Student: How does a nanobody grip a site built largely of strands, where aromatic and aliphatic side chains sit among polar groups?

Tutor: It has to cover the greasy surfaces while finding partners for the polar atoms it cuts off from water. That is the problem posed by this target, a DUF1508 domain-containing protein from Methylobacterium. Every structure and every effect on binding here comes from computation, not experiment.

Student: The target sequence is: MSNRPFPSYWMYKDNKGEWRWTYHASNGLAISVSSEGYKRRSDCERSIEIMKGSHNSPTWMPSDLLHAA
The starting nanobody, numbered sequentially rather than by an antibody scheme, is: EVQLVESGGGLVQPGGSLRLSCAASDYNDSIIEDGWYRQAPGKGREFVAAIFSGGTIYYADSVKGRFTISRDNSKNTVYLQMNSLRAEDTAVYYCAATEYDGILRTYWGQGTQVTVSS

Modelled complex:
Amino acid sequence: MSNRPFPSYWMYKDNKGEWRWTYHASNGLAISVSSEGYKRRSDCERSIEIMKGSHNSPTWMPSDLLHAA
Amino acid sequence: EVQLVESGGGLVQPGGSLRLSCAASDYNDSIIEDGWYRQAPGKGREFVAAIFSGGTIYYADSVKGRFTISRDNSKNTVYLQMNSLRAEDTAVYYCAATEYDGILRTYWGQGTQVTVSS
């Protein structure tokens, strides 16, 4: 097992007892979070699986923003 | 803005114990994670322990069973109880807090030195 726990998704329970995750980049900073708490653990796990499968997902931008700095 | 101040570091013999404290100013309900990290000379910063807002706790394998993270919400303070200290635990220890209010921000303390030497 590696002594470097990043990058990774970390699951936890929030103050309402609902399931959430944070994603920590290789430098240890949290750079993404689940959108809302999930009542079921399996739904939180499924959202992580969706994120893991997304590496080829396109990035879209409205045309009016293509020239914004 | 959250400001973090670590304390409790020092010189201790192998097998000894120390308790680190991380006091937060202007603590708010948007803090989702508090954690401890350490950096030894010539090495990168490494994760030690984290506690999430709902009480979920993570430890690095190298400290599991020896270190305990905890939080006292009445004092806005996170603690790291370090037992059975070893020379390899020698490092500057930093606390960190992660805020999410639509934007993720990580705040860091300035660090406290822990030296384990006979």
What does the mutation L104Y do in the binder's CDR3?

Tutor: Computed binding goes down sharply. In the parent, meaning the best design so far, L104 lies against target A30, I31, S32 and V33. The variant has no reliable pose, so I can only infer that a long, rigid ring fits this patch less well than leucine.

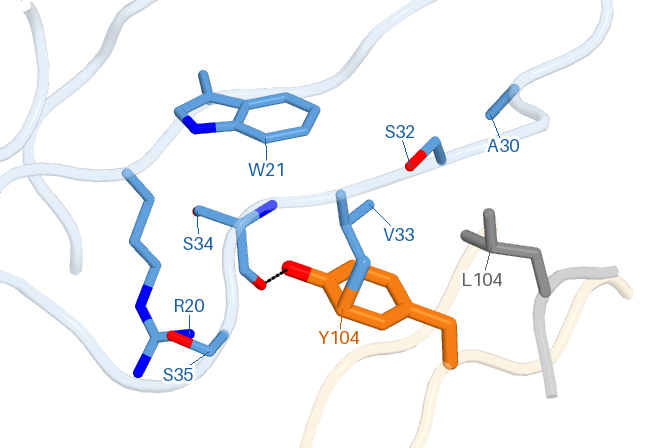
Binder L104Y near target A30, S32 and V33, with the old side chain gray, the new one orange and target residues blue. Each close-up shows one of several predicted models, with close polar atoms joined by dashes; the text goes by what most predictions agree on, which may be fewer bonds.

Student: What about G54K, in CDR2?

Tutor: It is predicted to bind far worse. Binder G54 makes a backbone-to-backbone hydrogen bond with target K13, whereas the lysine variant cannot be placed with confidence. The loop may need glycine's small size or backbone freedom.

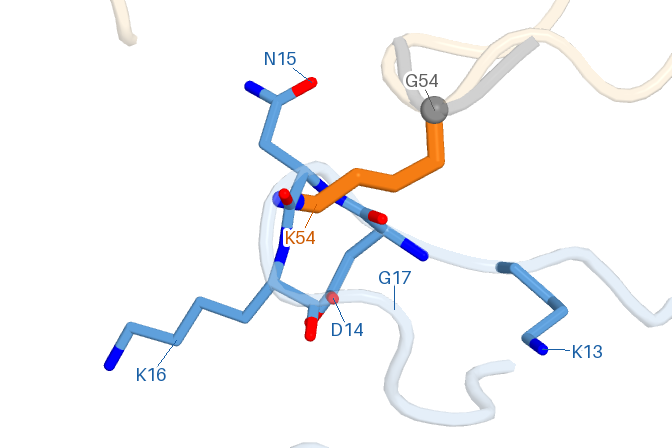
Binder G54K, laid onto the parent's pose, beside target K13, D14 and N15.

Student: And G54Q together with Y100H in CDR3?

Tutor: The modelled interface deteriorates badly. The parent has the bond from G54 to target K13, and its Y100 rests on target V33. The new contacts are uncertain, and this trial cannot divide the blame between the mutations.

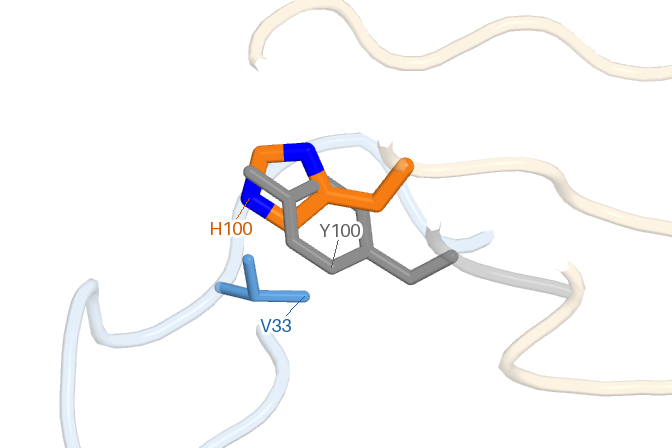
Binder Y100H beside target V33.

Student: How does E33L, in CDR1, fare?

Tutor: Computed binding goes up, and this variant becomes the parent. Binder E33 hydrogen-bonds to target H24, while leucine only grazes H24 and W10. The gains appear elsewhere: binder A50 meets target W10, binder F52 reaches target T22, and the backbone of binder S62 bonds to target N3. Perhaps removing a charge beside the tryptophan lets the surrounding surfaces settle together, which is worth more than the lost hydrogen bond.

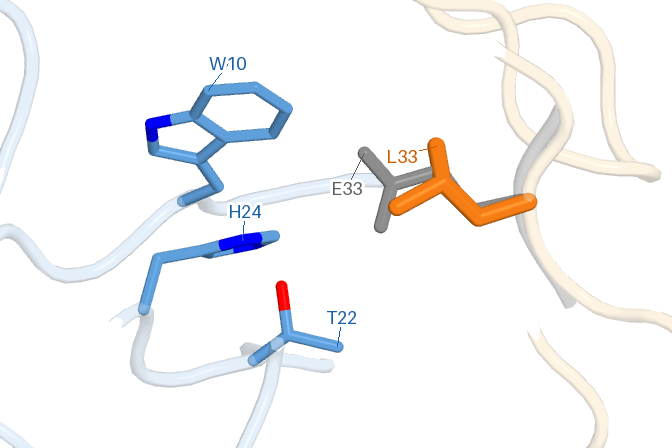
Binder E33L with target W10, T22 and H24.

Student: What happens with F52Y and T56V, both in CDR2?

Tutor: Computed binding is essentially unchanged, so the parent stays. Binder Y52 keeps the ring's contacts with target W10 and Y12, and now hydrogen-bonds to T22 where phenylalanine simply touches it. Binder V56 still leans on target Y12 but lacks threonine's bond to the K13 backbone. A hydroxyl gained and a hydroxyl lost may cancel out.

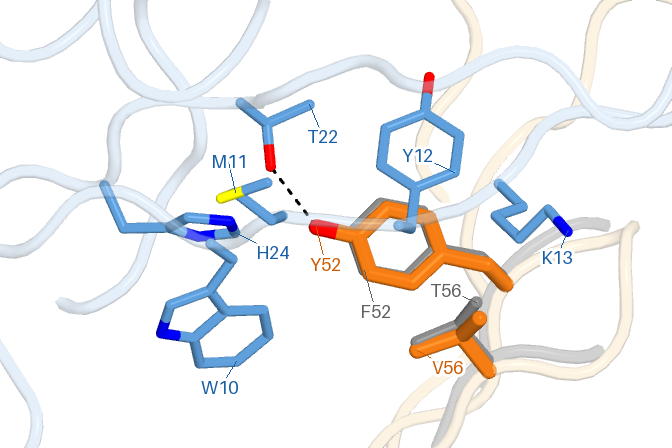
Binder F52Y and T56V with target W10, Y12, K13 and T22.

Student: What does Y58V do, further along CDR2?

Tutor: It is predicted to weaken binding greatly. Binder Y58 does two jobs, lying against target W10 and hydrogen-bonding to the backbone of M11. No dependable pose emerges for valine, which has neither the ring nor the hydroxyl and plausibly fails at both.

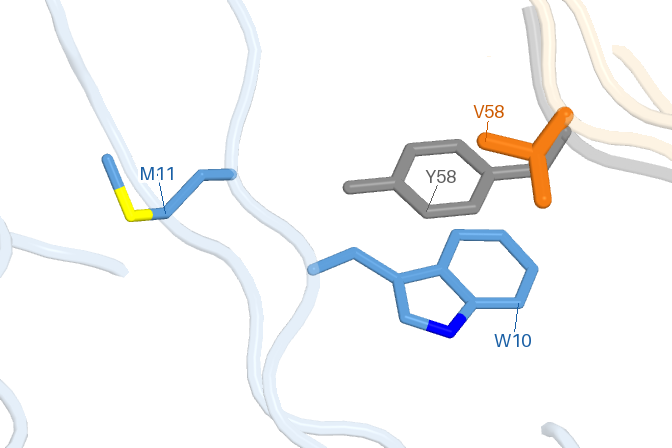
Binder Y58V beside target W10 and M11.

Student: And F52L?

Tutor: The modelled interface deteriorates. Binder F52 spans target W10, Y12 and T22, but leucine reaches only Y12. Binder F47 also loses target P5, and binder S62 loses its hydrogen bonds to target N3. Being hydrophobic seems insufficient here without the breadth of a ring.

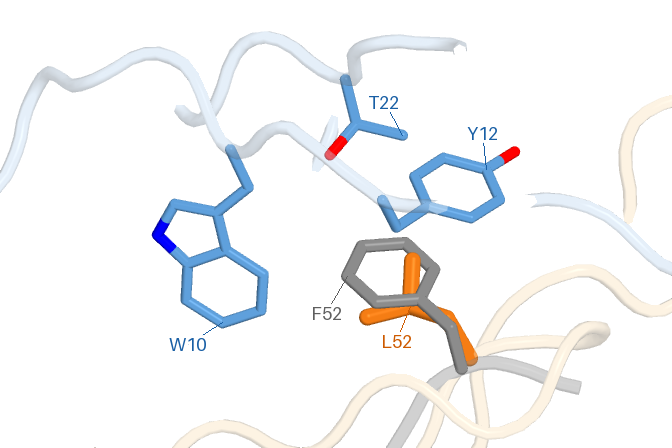
Binder F52L with target W10, Y12 and T22.

Student: What is the effect of Y58P?

Tutor: Computed binding drops steeply, and the pose is unreliable. Proline cannot reproduce tyrosine's broad contact with target W10 or its bond to the M11 backbone. It also removes a backbone NH, which may disturb the binder's own structure.

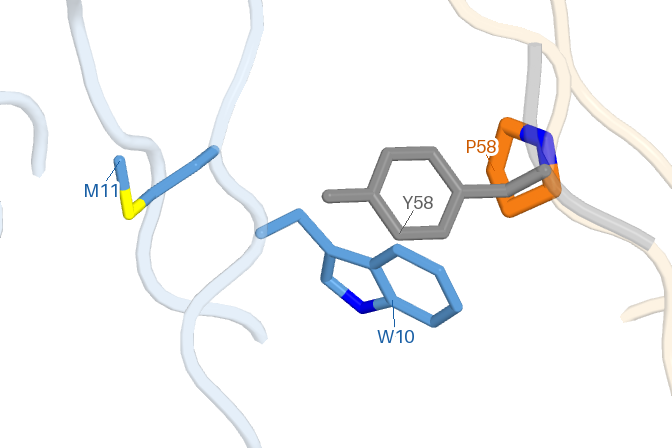
Binder Y58P next to target W10 and M11.

Student: How about G54N?

Tutor: This variant is predicted to bind worse. In the current parent, G54 only skims target K13, D14 and N15, and asparagine's placement is uncertain. Such light contacts do not explain the loss, which may instead involve the shape of the loop.

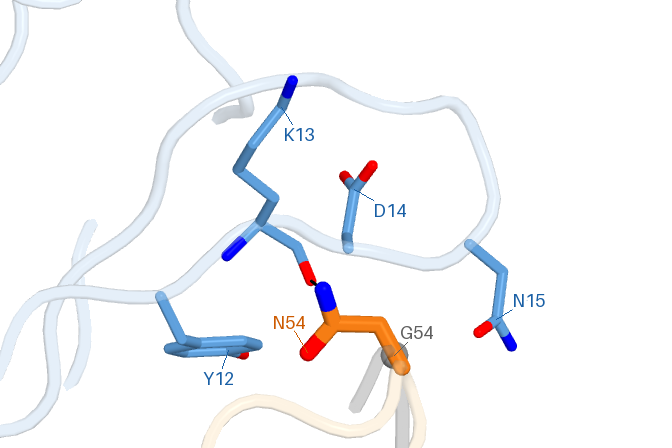
Binder G54N near target K13, D14 and N15.

Student: Suppose F52Y is paired with L104S?

Tutor: Computed binding goes down. Binder Y52 keeps target W10, Y12 and T22 and adds the hydrogen bond to T22. Binder S104 bonds to the backbone of target A30, but gives up leucine's coverage of A30 through V33, and binder A50 loses target W10. I suspect the lost leucine, though this trial alone cannot show it.

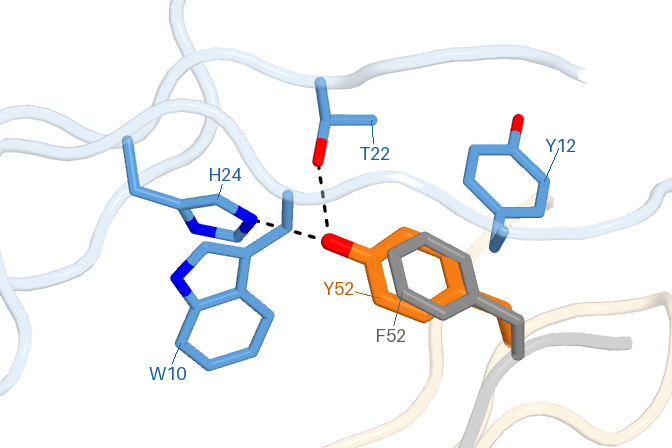
Binder F52Y among target W10, Y12, T22 and H24.

Student: What comes of T106V, in CDR3?

Tutor: The modelled interface deteriorates severely. Binder T106 sits against target L29, and valine is nearly the same shape, yet the variant has no trustworthy pose. That contact does not account for the result. The hydroxyl might help organize CDR3, but that is a guess.

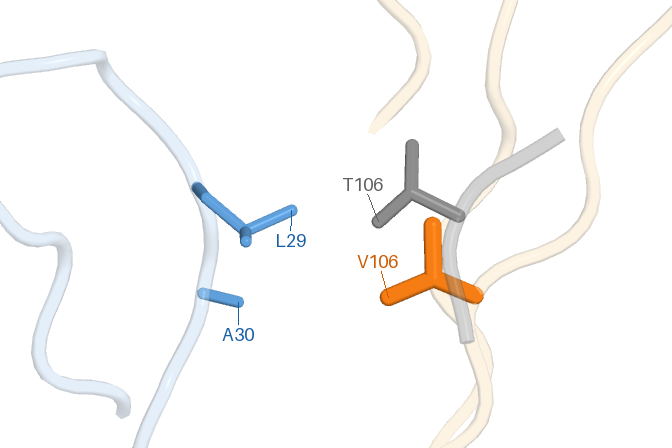
Binder T106V beside target L29 and A30.

Student: And the CDR2 neighbours S53T and G54L together?

Tutor: The pair is predicted to weaken binding. In the parent, S53 brushes target N15 and G54 brushes K13 through N15; where the replacements sit is unclear. The result fits a preference for glycine at 54, although S53T may contribute.

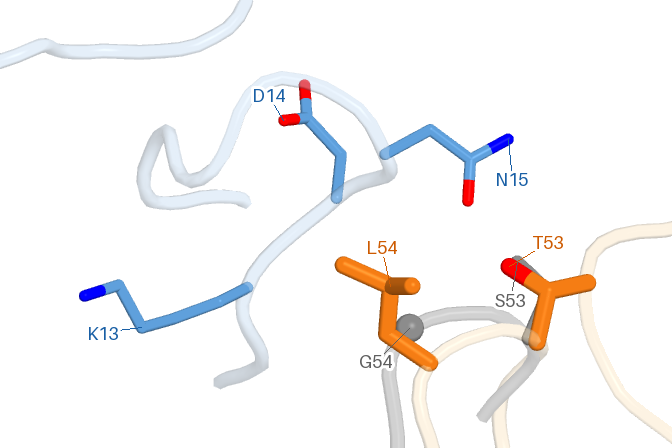
Binder S53T and G54L near target K13, D14 and N15.

Student: What does G54E do?

Tutor: Computed binding goes down. Glutamate makes more contact than glycine, lying against target Y12 and K13 and bonding to the K13 backbone. However, binder T56 loses its own bond to that backbone. The new side chain seems to displace an existing interaction, and it may also cost the loop its glycine geometry.

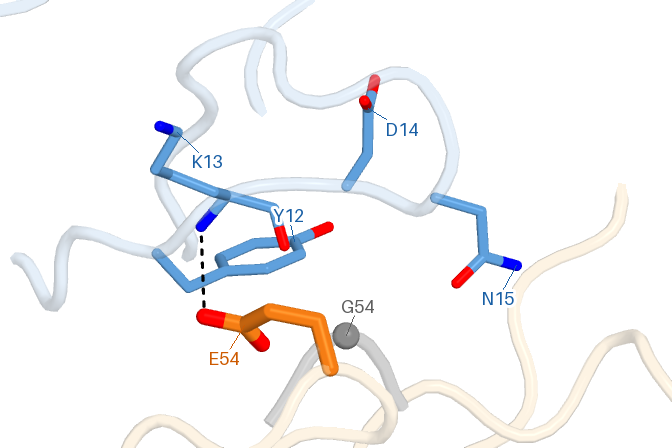
Binder G54E with target Y12, K13, D14 and N15.

Student: How does F52W compare with the parent?

Tutor: It is predicted to bind worse. Tryptophan retains target W10 and Y12 but not T22. Binder A50 also comes away from target W10, and binder S62 no longer bonds to target N3. The larger ring may nudge the surfaces apart.

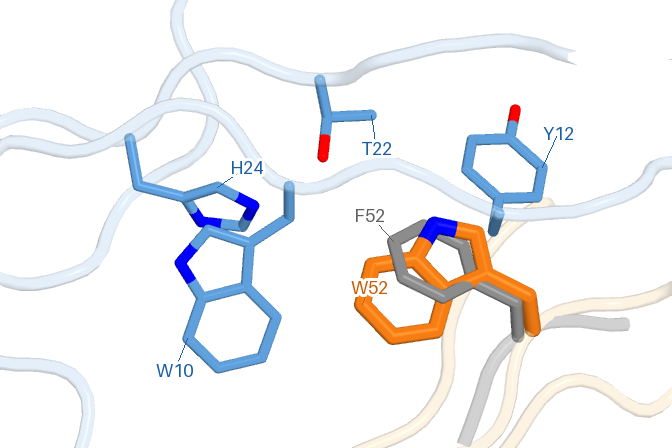
Binder F52W among target W10, Y12, T22 and H24.

Student: And F52Y by itself?

Tutor: The modelled interface improves, so the parent now carries E33L and F52Y. Tyrosine preserves the contacts with target W10 and Y12 and hydrogen-bonds to T22, which apparently outweighs losing the bonds from binder S62 to target N3. This also clarifies the earlier pairs, made from the same parent: T56V cancels the predicted benefit of F52Y, and L104S more than cancels it.

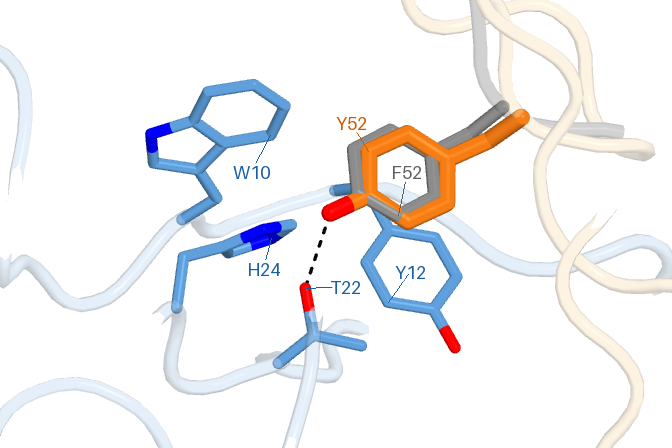
Binder F52Y with target W10, Y12, T22 and H24.

Student: What about Y58K?

Tutor: Computed binding falls a long way. In this parent, Y58 touches target M1 as well as W10 and still bonds to the M11 backbone. The lysine variant's pose is doubtful, but a flexible, charged chain is probably a poor substitute for a flat ring holding a hydroxyl in place.

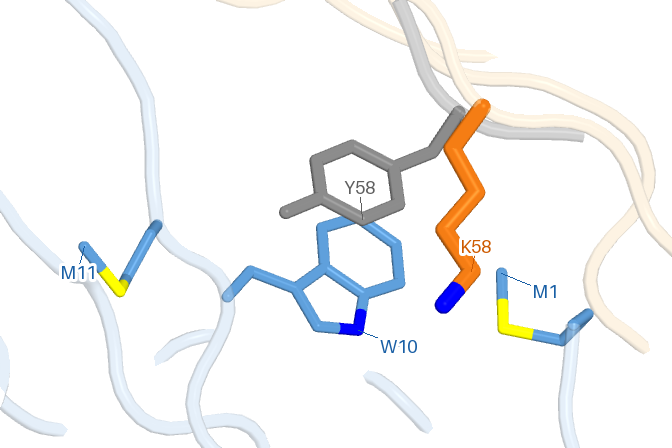
Binder Y58K, laid onto the parent's pose, with target M1, W10 and M11.

Student: What is predicted for Y100K?

Tutor: It is predicted to bind much worse. Lysine rests on target V33 just as tyrosine does, so the contact alone offers no explanation. A ring may cover that valine better, or a positive charge may be costly there.

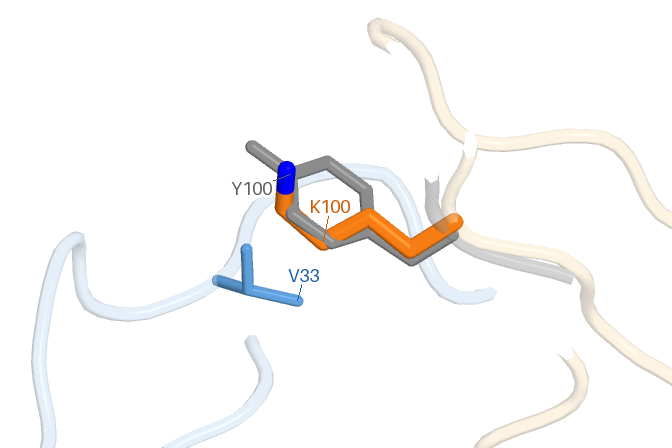
Binder Y100K beside target V33.

Student: What happens with D34T in CDR1 plus S53D in CDR2?

Tutor: Computed binding goes up, and both mutations join the parent. Binder residue 34 has no lasting target contact before or after. Binder D53 lightly touches target Y12, D14 and N15, where serine only brushes N15. Elsewhere, binder Y37, E46 and F47 gain contacts with target F6, N3 and M1, respectively. Meanwhile binder A50 leaves target W10, binder W108 leaves target L29, and binder G54 loses a backbone bond to target N15. The benefit looks indirect, perhaps a shift in how the nanobody sits, and neither mutation can be credited alone.

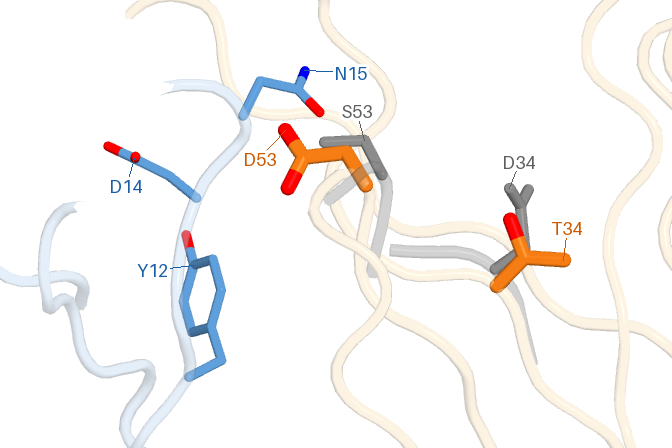
Binder S53D and D34T, with target Y12, D14 and N15.

Student: And Y58M?

Tutor: The modelled interface deteriorates sharply. Methionine touches target R4 and W10 but lacks tyrosine's contact with M1 and its bond to the M11 backbone. Binder W108 regains target L29, but binder E46 loses target N3, and binder F47 loses both target M1 and a backbone bond with N3. Merely touching W10 appears not to be enough.

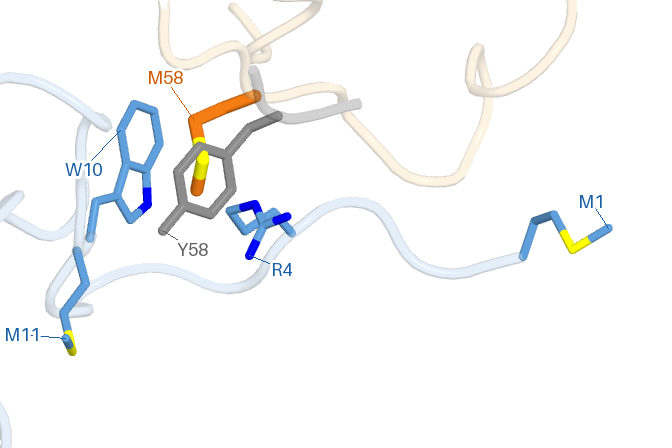
Binder Y58M with target M1, R4, W10 and M11.

Student: Which design comes out best overall?

Tutor: The one carrying E33L, D34T, F52Y and S53D. It is predicted to bind far better than the start, with moderate confidence in the modelled interface. Its sequence is: EVQLVESGGGLVQPGGSLRLSCAASDYNDSIILTGWYRQAPGKGREFVAAIYDGGTIYYADSVKGRFTISRDNSKNTVYLQMNSLRAEDTAVYYCAATEYDGILRTYWGQGTQVTVSS

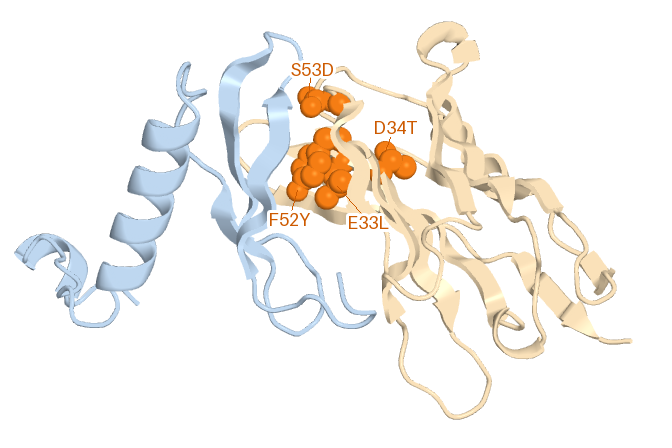
The whole final complex, with the target pale blue, the binder pale orange and the side chains that differ from the start as orange spheres.

Student: So what does this target want from a binder?

Tutor: The predictions favor CDR2 side chains that combine packing with a hydrogen bond. Binder Y52 covers target W10 and Y12 while bonding to T22, binder Y58 pairs target W10 with the M11 backbone, and binder T56 pairs target Y12 with the K13 backbone. In CDR3, they favor keeping Y100, L104 and T106 over the target stretch from L29 to V33. Framework residues Y37, E46, F47, A60 and D61 meet the target's N-terminal segment, though no trial mutates them. Leucine is favored over glutamate at binder position 33, and T34 with D53 is favored as a pair.

The predictions argue against replacing binder G54 or Y58, putting leucine or tryptophan at 52, tyrosine or serine at 104, or lysine at 100, and swapping threonine for valine at 56 or 106. An added hydrogen bond seems to help at this site when it leaves the central packing and neighbouring bonds intact.